Biochemist: The target is the bacterial enzyme dTDP-4-dehydrorhamnose 3,5-epimerase, and the binder is a 77-residue minibinder.
Target sequence: MTSLSQPFLGAHLLKPKVFEDARGDFVKTFHSGAFAELGIPFAPAEEFFSTSRKGVLRGMHFQLPPHDHAKLVYCIRGRVLDVLVDLRKTSPTYRQVASAELSCENHHQFYIPSGVAHGFLALEDNSVMVYKTTTVYAPSHDAGIRWDSFDFNWGTTAPIISPRDTAFSPLADFVSPF
Starting binder sequence: GKKMTKEERKRKKALIRFYRKMLLILIKMSNVLYKLLDKLSKNPSNKPVRKFIKRMLRIIQREKERIQRKLKKVINQ

In silico complex, binder last:
């Protein structure tokens, strides 16, 4: 496990250890010792995945304190444009945007600390995103900012997006608790 | 709590700006070293150099944490 970069303080674009042979690939997506060596304090409490058609956009999501959490996200089938927005007022990158392609070809992962909003655009049909989070789903603290409310070009003006995700407040109106 | 003077608010803003700049420099330093580690990972003979770079990254991580704590204290004054 290596870090390829930190887009924001405490956030990491990660390259996992991959073992290849004639049968295919084995990808070690999480290893507690490797994360400790990188200084990433990750203790997952819940895991889930989503399957998305090409053009589906999900985000921008986070949970509010005291149910805030870090996430580890990666794509095991297909590929996505994965996007982060730093909502931490104490961060030197407050309200900045970072992105990376995550795919089953590159195996790249985002480690996303608490207070960073997350979303993605599926670039292929049957894109499968896996999530590990440090607190469980808390519906009363599930929140977001609107996908099109910050300076970022997704490459589409007509994503397939849920009513919930279209209804989030714009970034400009968001009063951050982070 | 005591209400801040104009000079105290000015000093607070300057400290916040200073600590944020320090954190950005430390992030950039880490990113240079991460790229170097990735580049060196393909040759096993680079293991001693990679170990040294990992030690440097741990020192930088501790410094990020220290500066972040100082920044949080100043913001919360």
């Amino acid at each position: 496990m290596t870090s390829l970069s930190q887009p924001f303080l405490g956030a990491h674009l990660l390259k996992p250890k991959v073992f290849e042979d004639a049968r295919g690939d084995f990808v070690k997506t999480f290893h507690s010792g490797a994360f400790a060596e990188l200084g990433i304090p990750f203790a997952p409490a819940e895991e889930f995945f989503s399957t998305s058609r090409k053009g589906v956009l999900r985000g921008m999501h986070f949970q509010l304190p005291p149910h805030d959490h870090a996430k580890l996200v990666y794509c095991i089938r297909g590929r996505v444009l994965d996007v982060l927005v730093d909502l931490r007022k104490t961060s030197p990158t407050y309200r900045q945007v970072a992105s990376a392609e995550l795919s089953c070809e590159n195996h790249h992962q985002f480690y996303i600390p608490s207070g960073v909003a997350h979303g993605f655009l599926a670039l292929e049909d049957n894109s499968v995103m896996v999530y590990k989070t440090t607190t469980v789903y808390a519906p009363s603290h599930d929140a977001g900012i609107r996908w099109d409310s910050f300076d970022f070009n997704w490459g589409t003006t007509a994503p397939i997006i849920s009513p919930r995700d279209t209804a989030f407040s714009p970034l400009a109106d968001f009063v951050s608790p982070f | 709590g005591k209400k801040m003077t104009k000079e105290e608010r000015k000093r607070k803003k300057a400290l916040i700006r200073f600590y944020r700049k320090m954190l950005l420099i430390l992030i950039k330093m880490s990113n240079v070293l991460y790229k170097l580690l990735d580049k060196l990972s393909k040759n096993p003979s680079n293991k001693p150099v990679r170990k040294f770079i990992k030690r440097m990254l741990r020192i930088i991580q501790r410094e990020k944490e220290r500066i972040q704590r100082k920044l949080k204290k100043v913001i919360n004054q």

Structural biologist: All the structures and binding effects we discuss are computed; none has been measured.

Biochemist: The starting design is the first parent, then. Take a double mutant, D38E with I75L. Asp38, on helix 1, forms a salt bridge with the target's Lys15, and Ile75, on helix 2, packs against the target's Thr90. Is binding better after these mutations, or not?

Structural biologist: Not better; the prediction is essentially unchanged, so the parent stays. Glu38 keeps the salt bridge with Lys15, and Leu75 still packs on Thr90. Both swaps preserve the chemistry, an acid for an acid and one aliphatic side chain for another, which probably explains the small effect.

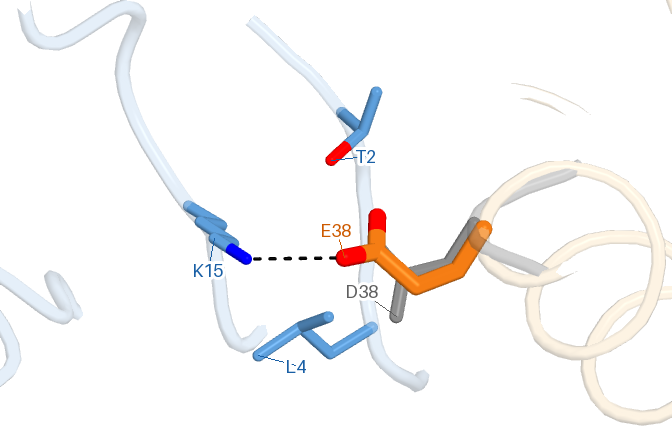
Close-up of D38E, with the old side chain in gray, the new one in orange and the target's Thr2, Leu4 and Lys15 in blue. Each close-up shows one of several predicted models, with close polar atoms joined by dashes; only those that persist from model to model count as bonds in the text.

Biochemist: Next, R20P and Y34K, both on helix 1. Arg20 hydrogen-bonds to the backbone of the target's Lys89 and lies against its Pro92. Tyr34 packs on Ser3, Gln6 and His12 of the target. Do the mutations strengthen or weaken the complex with the target?

Structural biologist: They weaken it, by a large margin in the prediction, and the parent is kept. The model can't place the mutant reliably, so there are no new contacts to read. Proline tends to disrupt a helix and Lys34 lacks the tyrosine's aromatic ring; either could be responsible, and the pair doesn't separate them.

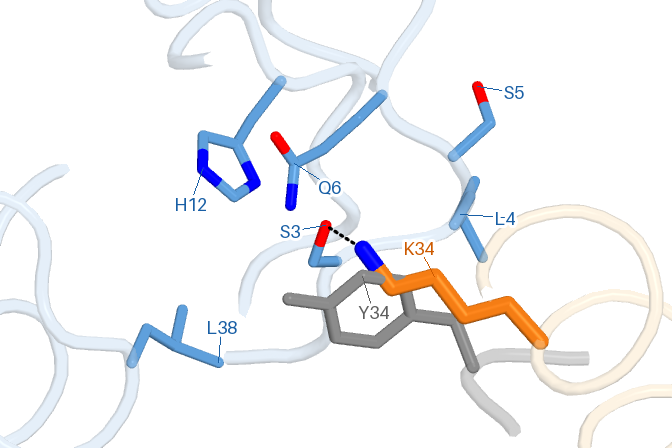
Close-up of Y34K, with the target's Ser3, Leu4, Ser5, Gln6, His12 and Leu38.

Biochemist: Arg20 again, this time as R20Q, together with I27F. Ile27 sits on helix 1 and packs on the target's Leu9. How would that change the interaction with the target?

Structural biologist: It is predicted to weaken it severely, so the parent stands. Again the model gives no dependable placement. Gln20 has no positive charge, and Phe27 is bulkier than isoleucine where the helix meets Leu9. Those are plausible causes, but the mutations come together and neither can be blamed alone.

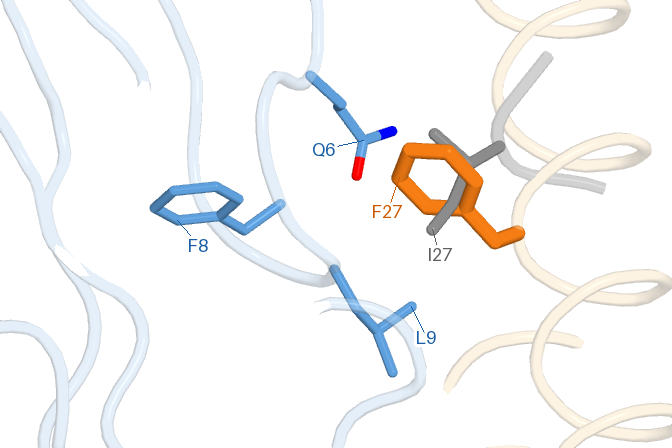
Close-up of I27F, with the target's Gln6, Phe8 and Leu9.

Biochemist: Now L24W with R58S. Leu24, on helix 1, packs on the target's Pro92; Arg58, on helix 2, has no steady contact with the target. What's the effect on binding?

Structural biologist: Negative, and strongly so in the modelled complex. The parent remains. No trustworthy pose comes out, so Trp24's contacts are unknown. Tryptophan is much larger than leucine and may not fit beside Pro92, though the loss of Arg58 can't be excluded as a contributor.

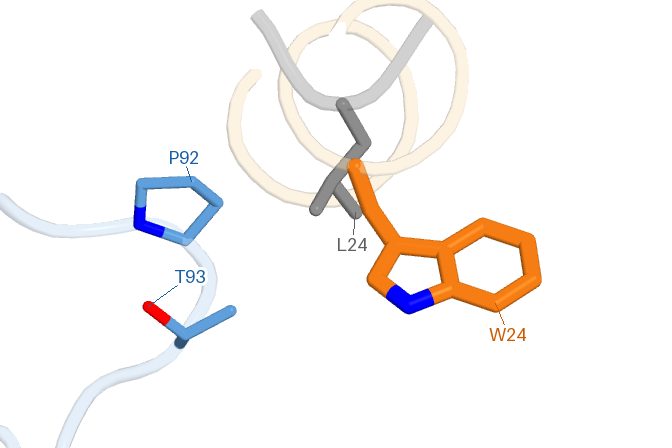
Close-up of L24W, with the target's Pro92 and Thr93.

Biochemist: Two on helix 2: Q68I and I75E. Gln68 packs on the target's Leu9, and Ile75 on its Thr90. Comment on whether they favour or disfavour binding to the target.

Structural biologist: They disfavour it, with a large predicted loss, and we keep the parent. The interface can't be modelled with confidence. I75E puts a charge where an aliphatic side chain was, which is the likelier problem given that leucine there came with little change; still, Q68I is never tested apart from it.

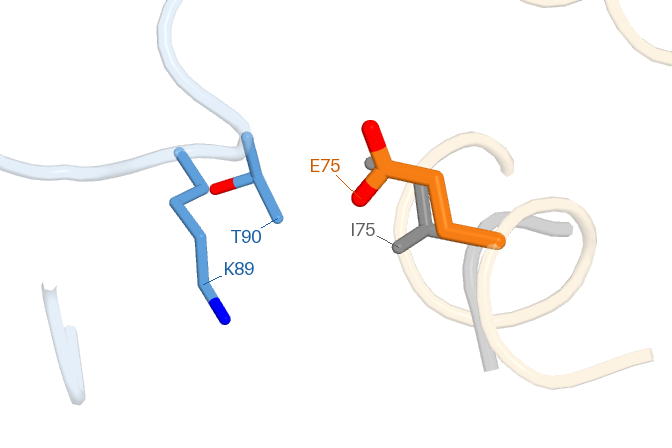
Close-up of I75E, with the target's Lys89 and Thr90.

Biochemist: K35Q and K64R. Lys35, on helix 1, only grazes the target's Leu4. Lys64, on helix 2, hydrogen-bonds to the target's Gln6 and packs on Leu9. Would this pair be a step backward for this binder?

Structural biologist: Yes, predicted binding worsens greatly, and the parent carries on. The new side chains have no reliable position. Arginine keeps the positive charge at 64 but is larger, so a tight fit near Gln6 and Leu9 is one possible reason. The contacts don't settle it, and K35Q may contribute.

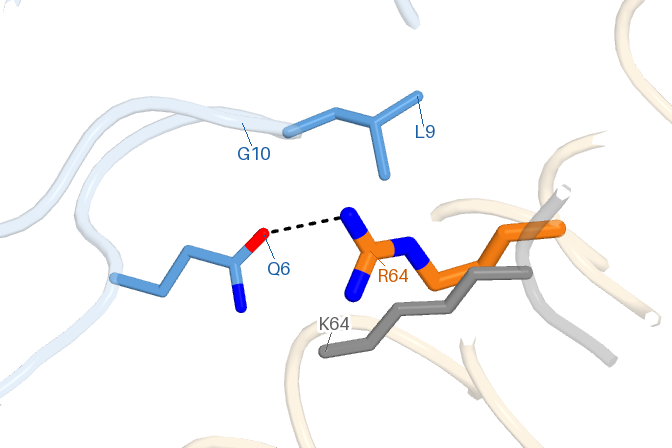
Close-up of K64R, with the target's Gln6, Leu9 and Gly10.

Biochemist: Back to helix 1 with R20N and L23M. Arg20 has its hydrogen bond to the Lys89 backbone and its packing on Pro92; Leu23 packs on the target's Leu9 and Pro92. Is binding better after that, or not?

Structural biologist: Not. It's much worse in the prediction, so the parent is unchanged. The model loses a confident arrangement here too. Asn20 is short and uncharged, so it probably can't replace arginine's reach, while the share owed to Met23 stays open.

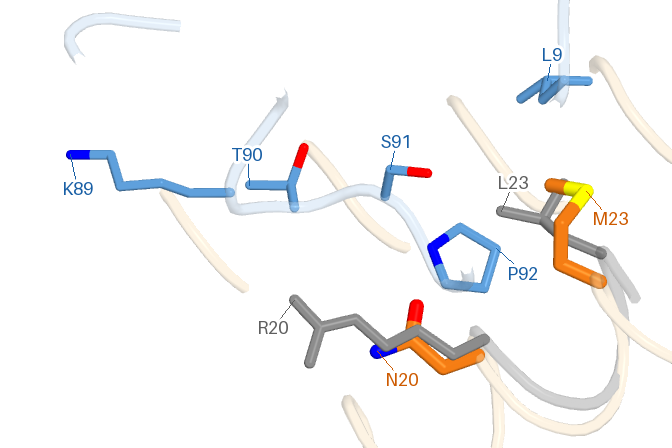
Close-up of R20N and L23M, with the target's Leu9, Lys89, Thr90, Ser91 and Pro92.

Biochemist: Y34H and D38Y, also on helix 1. Tyr34 covers Ser3, Gln6 and His12 of the target, and Asp38 pairs with Lys15. Does this double mutant strengthen or weaken the complex?

Structural biologist: It weakens it, again by a large predicted amount; the parent holds. No firm pose means no new contacts to describe. Tyr38 can't supply the negative charge that faces Lys15, and His34 is a smaller ring than tyrosine. Either change, or both, may matter.

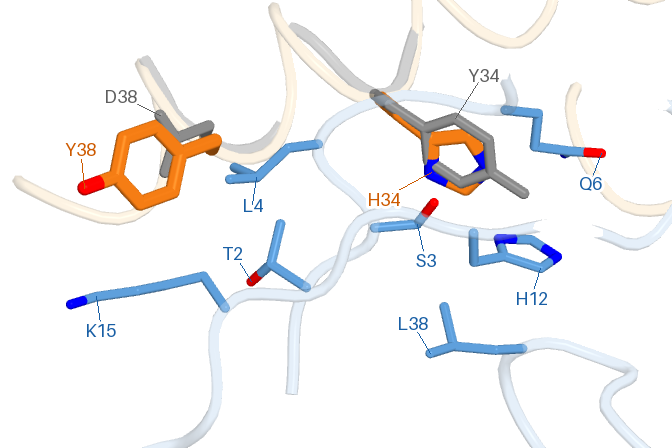
Close-up of Y34H and D38Y, with the target's Thr2, Ser3, Leu4, Gln6, His12, Lys15 and Leu38.

Biochemist: Consider I27L with L71I. Ile27 packs on the target's Leu9, and Leu71, on helix 2, just brushes Thr90. How would they change the interaction with the target?

Structural biologist: They are predicted to strengthen it, so this mutant becomes the new parent, carrying Leu27 and Ile71. Leu27 now packs on Gln6 and Phe8 as well as Leu9, whereas Ile71 has no steady contact. Elsewhere, Arg20 gains a hydrogen bond to the backbone of Thr90 and packs on that residue, and Tyr34 adds packing on Ser5. Leucine's differently branched side chain may suit the Leu9 patch better, but the two mutations aren't separated.

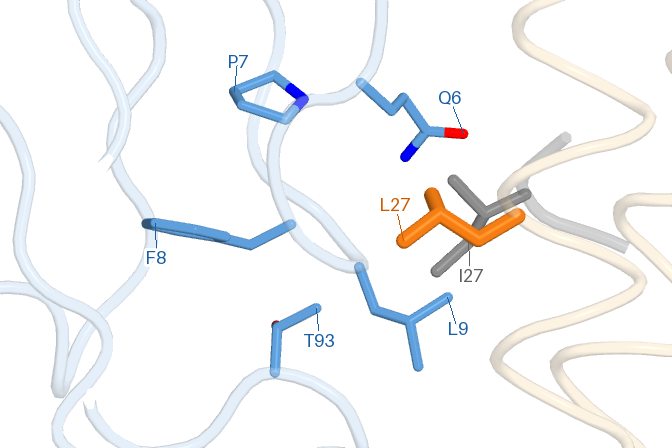
Close-up of I27L, with the target's Gln6, Pro7, Phe8, Leu9 and Thr93.

Biochemist: On that parent, F18K and Q61R. Phe18, on helix 1, has no steady target contact, and Gln61, on helix 2, lightly touches the target's Gln6. What's the effect on binding?

Structural biologist: Positive, by prediction, and both mutations go into the new parent. Arg61 hydrogen-bonds to the backbone of the target's Leu38 and packs on Gly39. Lys18 still makes no steady contact, and Ile71 now packs on Thr90. Arginine's longer, polar side chain probably helps it engage Leu38 and Gly39, although F18K could have an effect the contacts don't show.

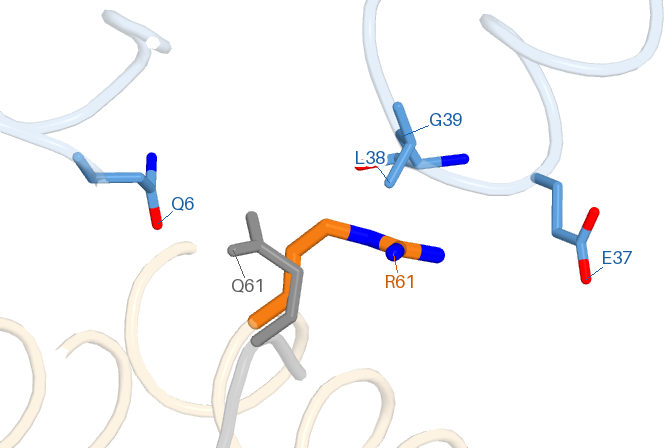
Close-up of Q61R, with the target's Gln6, Glu37, Leu38 and Gly39.

Biochemist: L24M and E65A next. Leu24 packs on Pro92; Glu65, on helix 2, has no steady contact with the target. Comment on whether they favour or disfavour binding.

Structural biologist: They do neither; predicted binding stays about level, and the parent is retained. Met24 packs on Pro92 and also on Thr93, while Ala65 stays out of contact. Methionine is still nonpolar and of similar size, which likely makes it tolerable, but the extra contact brings no visible gain.

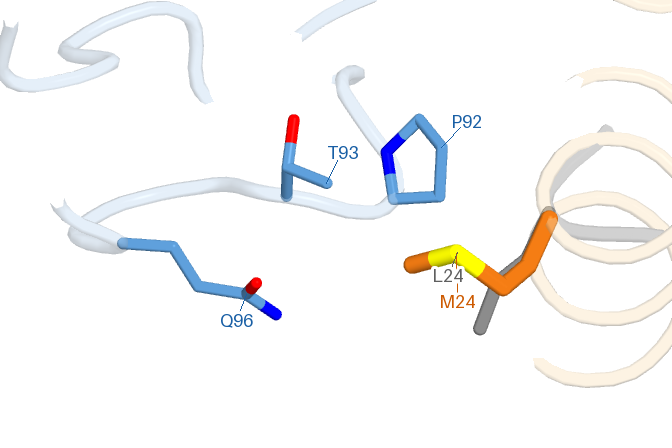
Close-up of L24M, with the target's Pro92, Thr93 and Gln96.

Biochemist: D38H and V49I. In this parent, Asp38 makes only light contact with the target's Leu4 and Lys15, rather than the earlier steady salt bridge. Val49, on helix 2, has no steady contact. Would the pair be a step backward for this binder?

Structural biologist: Yes, binding is predicted to worsen, though less drastically than in the mutants with no dependable pose. The parent stays. His38 keeps a light touch on Leu4 but loses Lys15, and Ile49 remains out of contact. Losing the negative charge near Lys15 is a reasonable explanation, not a proven one.

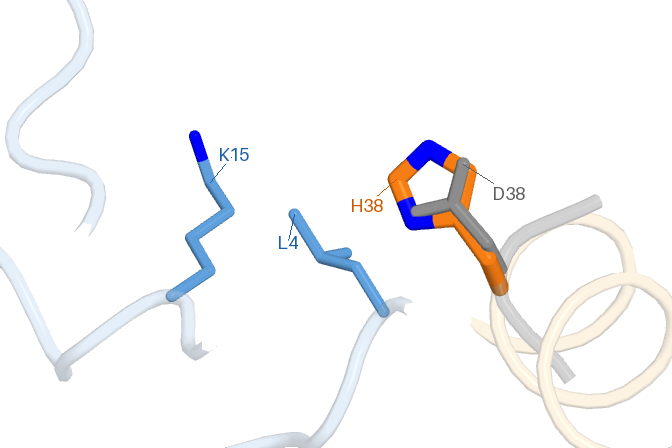
Close-up of D38H, with the target's Leu4 and Lys15.

Biochemist: V49I again, now with I75L, both on helix 2. Val49 has no steady contact, and Ile75 packs on Thr90. Is binding better after these, or not?

Structural biologist: Not better; it's predicted to be about the same, and the parent is kept. Leu75 touches Thr90 only lightly, and Ile49 still makes no steady contact. Both replacements remain aliphatic, so a small effect is unsurprising. It also hints that V49I isn't the main problem alongside D38H.

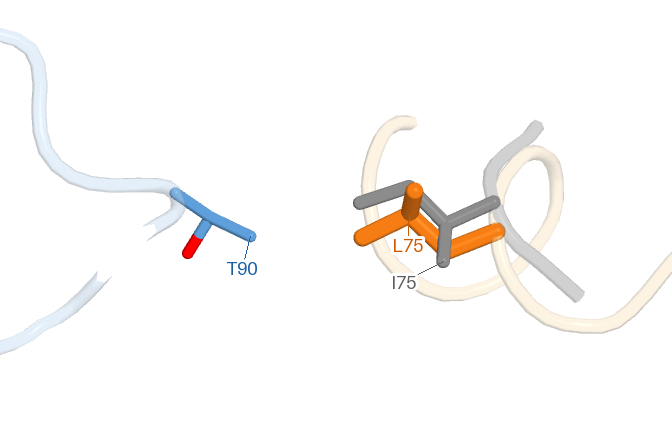
Close-up of I75L, with the target's Thr90.

Biochemist: L24M returns, paired with I71L. Leu24 packs on Pro92, and Ile71 on Thr90. Do these strengthen or weaken the complex?

Structural biologist: Neither, as far as the prediction shows, so the parent doesn't change. Met24 again reaches Pro92 and Thr93, and Leu71 keeps the packing on Thr90. All of these side chains are nonpolar and similar in size, which fits the flat result.

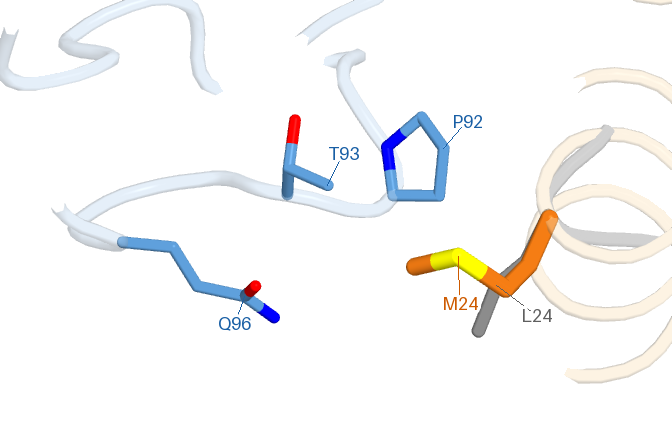
Close-up of L24M, with the target's Pro92, Thr93 and Gln96.

Biochemist: L27V and I75P. Leu27 packs on Gln6, Phe8 and Leu9 of the target, and Ile75 on Thr90. How would this change the interaction?

Structural biologist: It would weaken it greatly, according to the model, and the parent survives. The mutant has no reliable pose. Val27 is smaller and may fill the contact with Leu9 poorly, while Pro75 may disturb helix 2. The pair can't tell us which matters more.

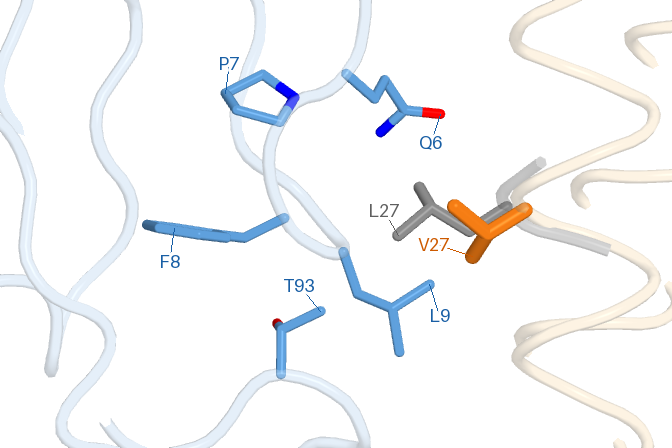
Close-up of L27V, with the mutant laid onto the earlier design's pose and the target's Gln6, Pro7, Phe8, Leu9 and Thr93 drawn.

Biochemist: And R20K with R61I? Arg20 packs on Thr90 and Pro92 in this parent, and Arg61 has its hydrogen bond to the Leu38 backbone and its packing on Gly39. What's the effect?

Structural biologist: Negative; predicted binding is worse, and the parent is kept. Lys20 actually hydrogen-bonds to the Lys89 backbone and packs on Thr90, Ser91 and Pro92. Ile61, however, only skims Leu38 and Gly39, and Tyr34 gives up Leu4 and Ser5 while picking up His12. An aliphatic side chain can't make arginine's hydrogen bond, so position 61 is the likelier source of the loss.

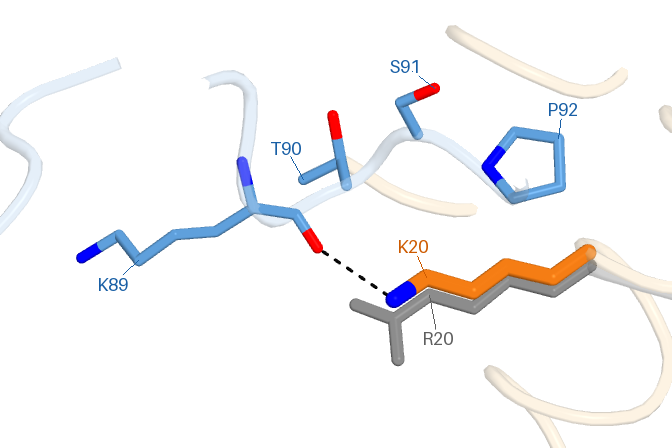
Close-up of R20K, with the target's Lys89, Thr90, Ser91 and Pro92.

Biochemist: Which design is the overall best, then?

Structural biologist: The parent we've just kept: the starting design plus F18K, I27L, Q61R and L71I. Its interface is modelled with confidence, and its predicted binding is better than the start's.
Final binder sequence: GKKMTKEERKRKKALIRKYRKMLLILLKMSNVLYKLLDKLSKNPSNKPVRKFIKRMLRIIRREKERIQRKIKKVINQ

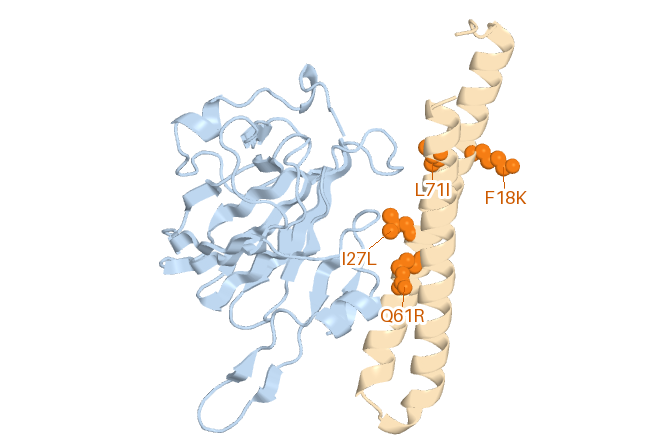
The whole final complex, with the target in pale blue, the binder in pale orange and the side chains that differ from the start as orange spheres.

Biochemist: So what does this target want from a binder?

Structural biologist: On helix 1, the predictions favor a nonpolar row at 23, 24 and 27 against Leu9 and Pro92. Leucine is the safest choice at 27, where phenylalanine and valine both appear in badly weakened pairs. Position 24 accepts leucine or methionine, but the mutant with tryptophan fares badly. Keep a long, positively charged side chain at 20, near Thr90 and Pro92: proline, glutamine and asparagine all occur in failing pairs, and lysine at least keeps the contacts. Keep tyrosine at 34, over Ser3 to Gln6, and an acid at 38, near Lys15.

Biochemist: And helix 2?

Structural biologist: Arginine at 61 looks useful for the Leu38 backbone and Gly39, and lysine at 64 for Gln6 and Leu9. Positions 71 and 75 want isoleucine or leucine beside Thr90. Avoid a charge or a proline at 75, and proline within helix 1. Asn31, which hydrogen-bonds to the Gln6 backbone, is never varied, so its importance is untested. Nearly all of this comes from paired mutations, so treat each position's role as a computed lead, not a settled fact.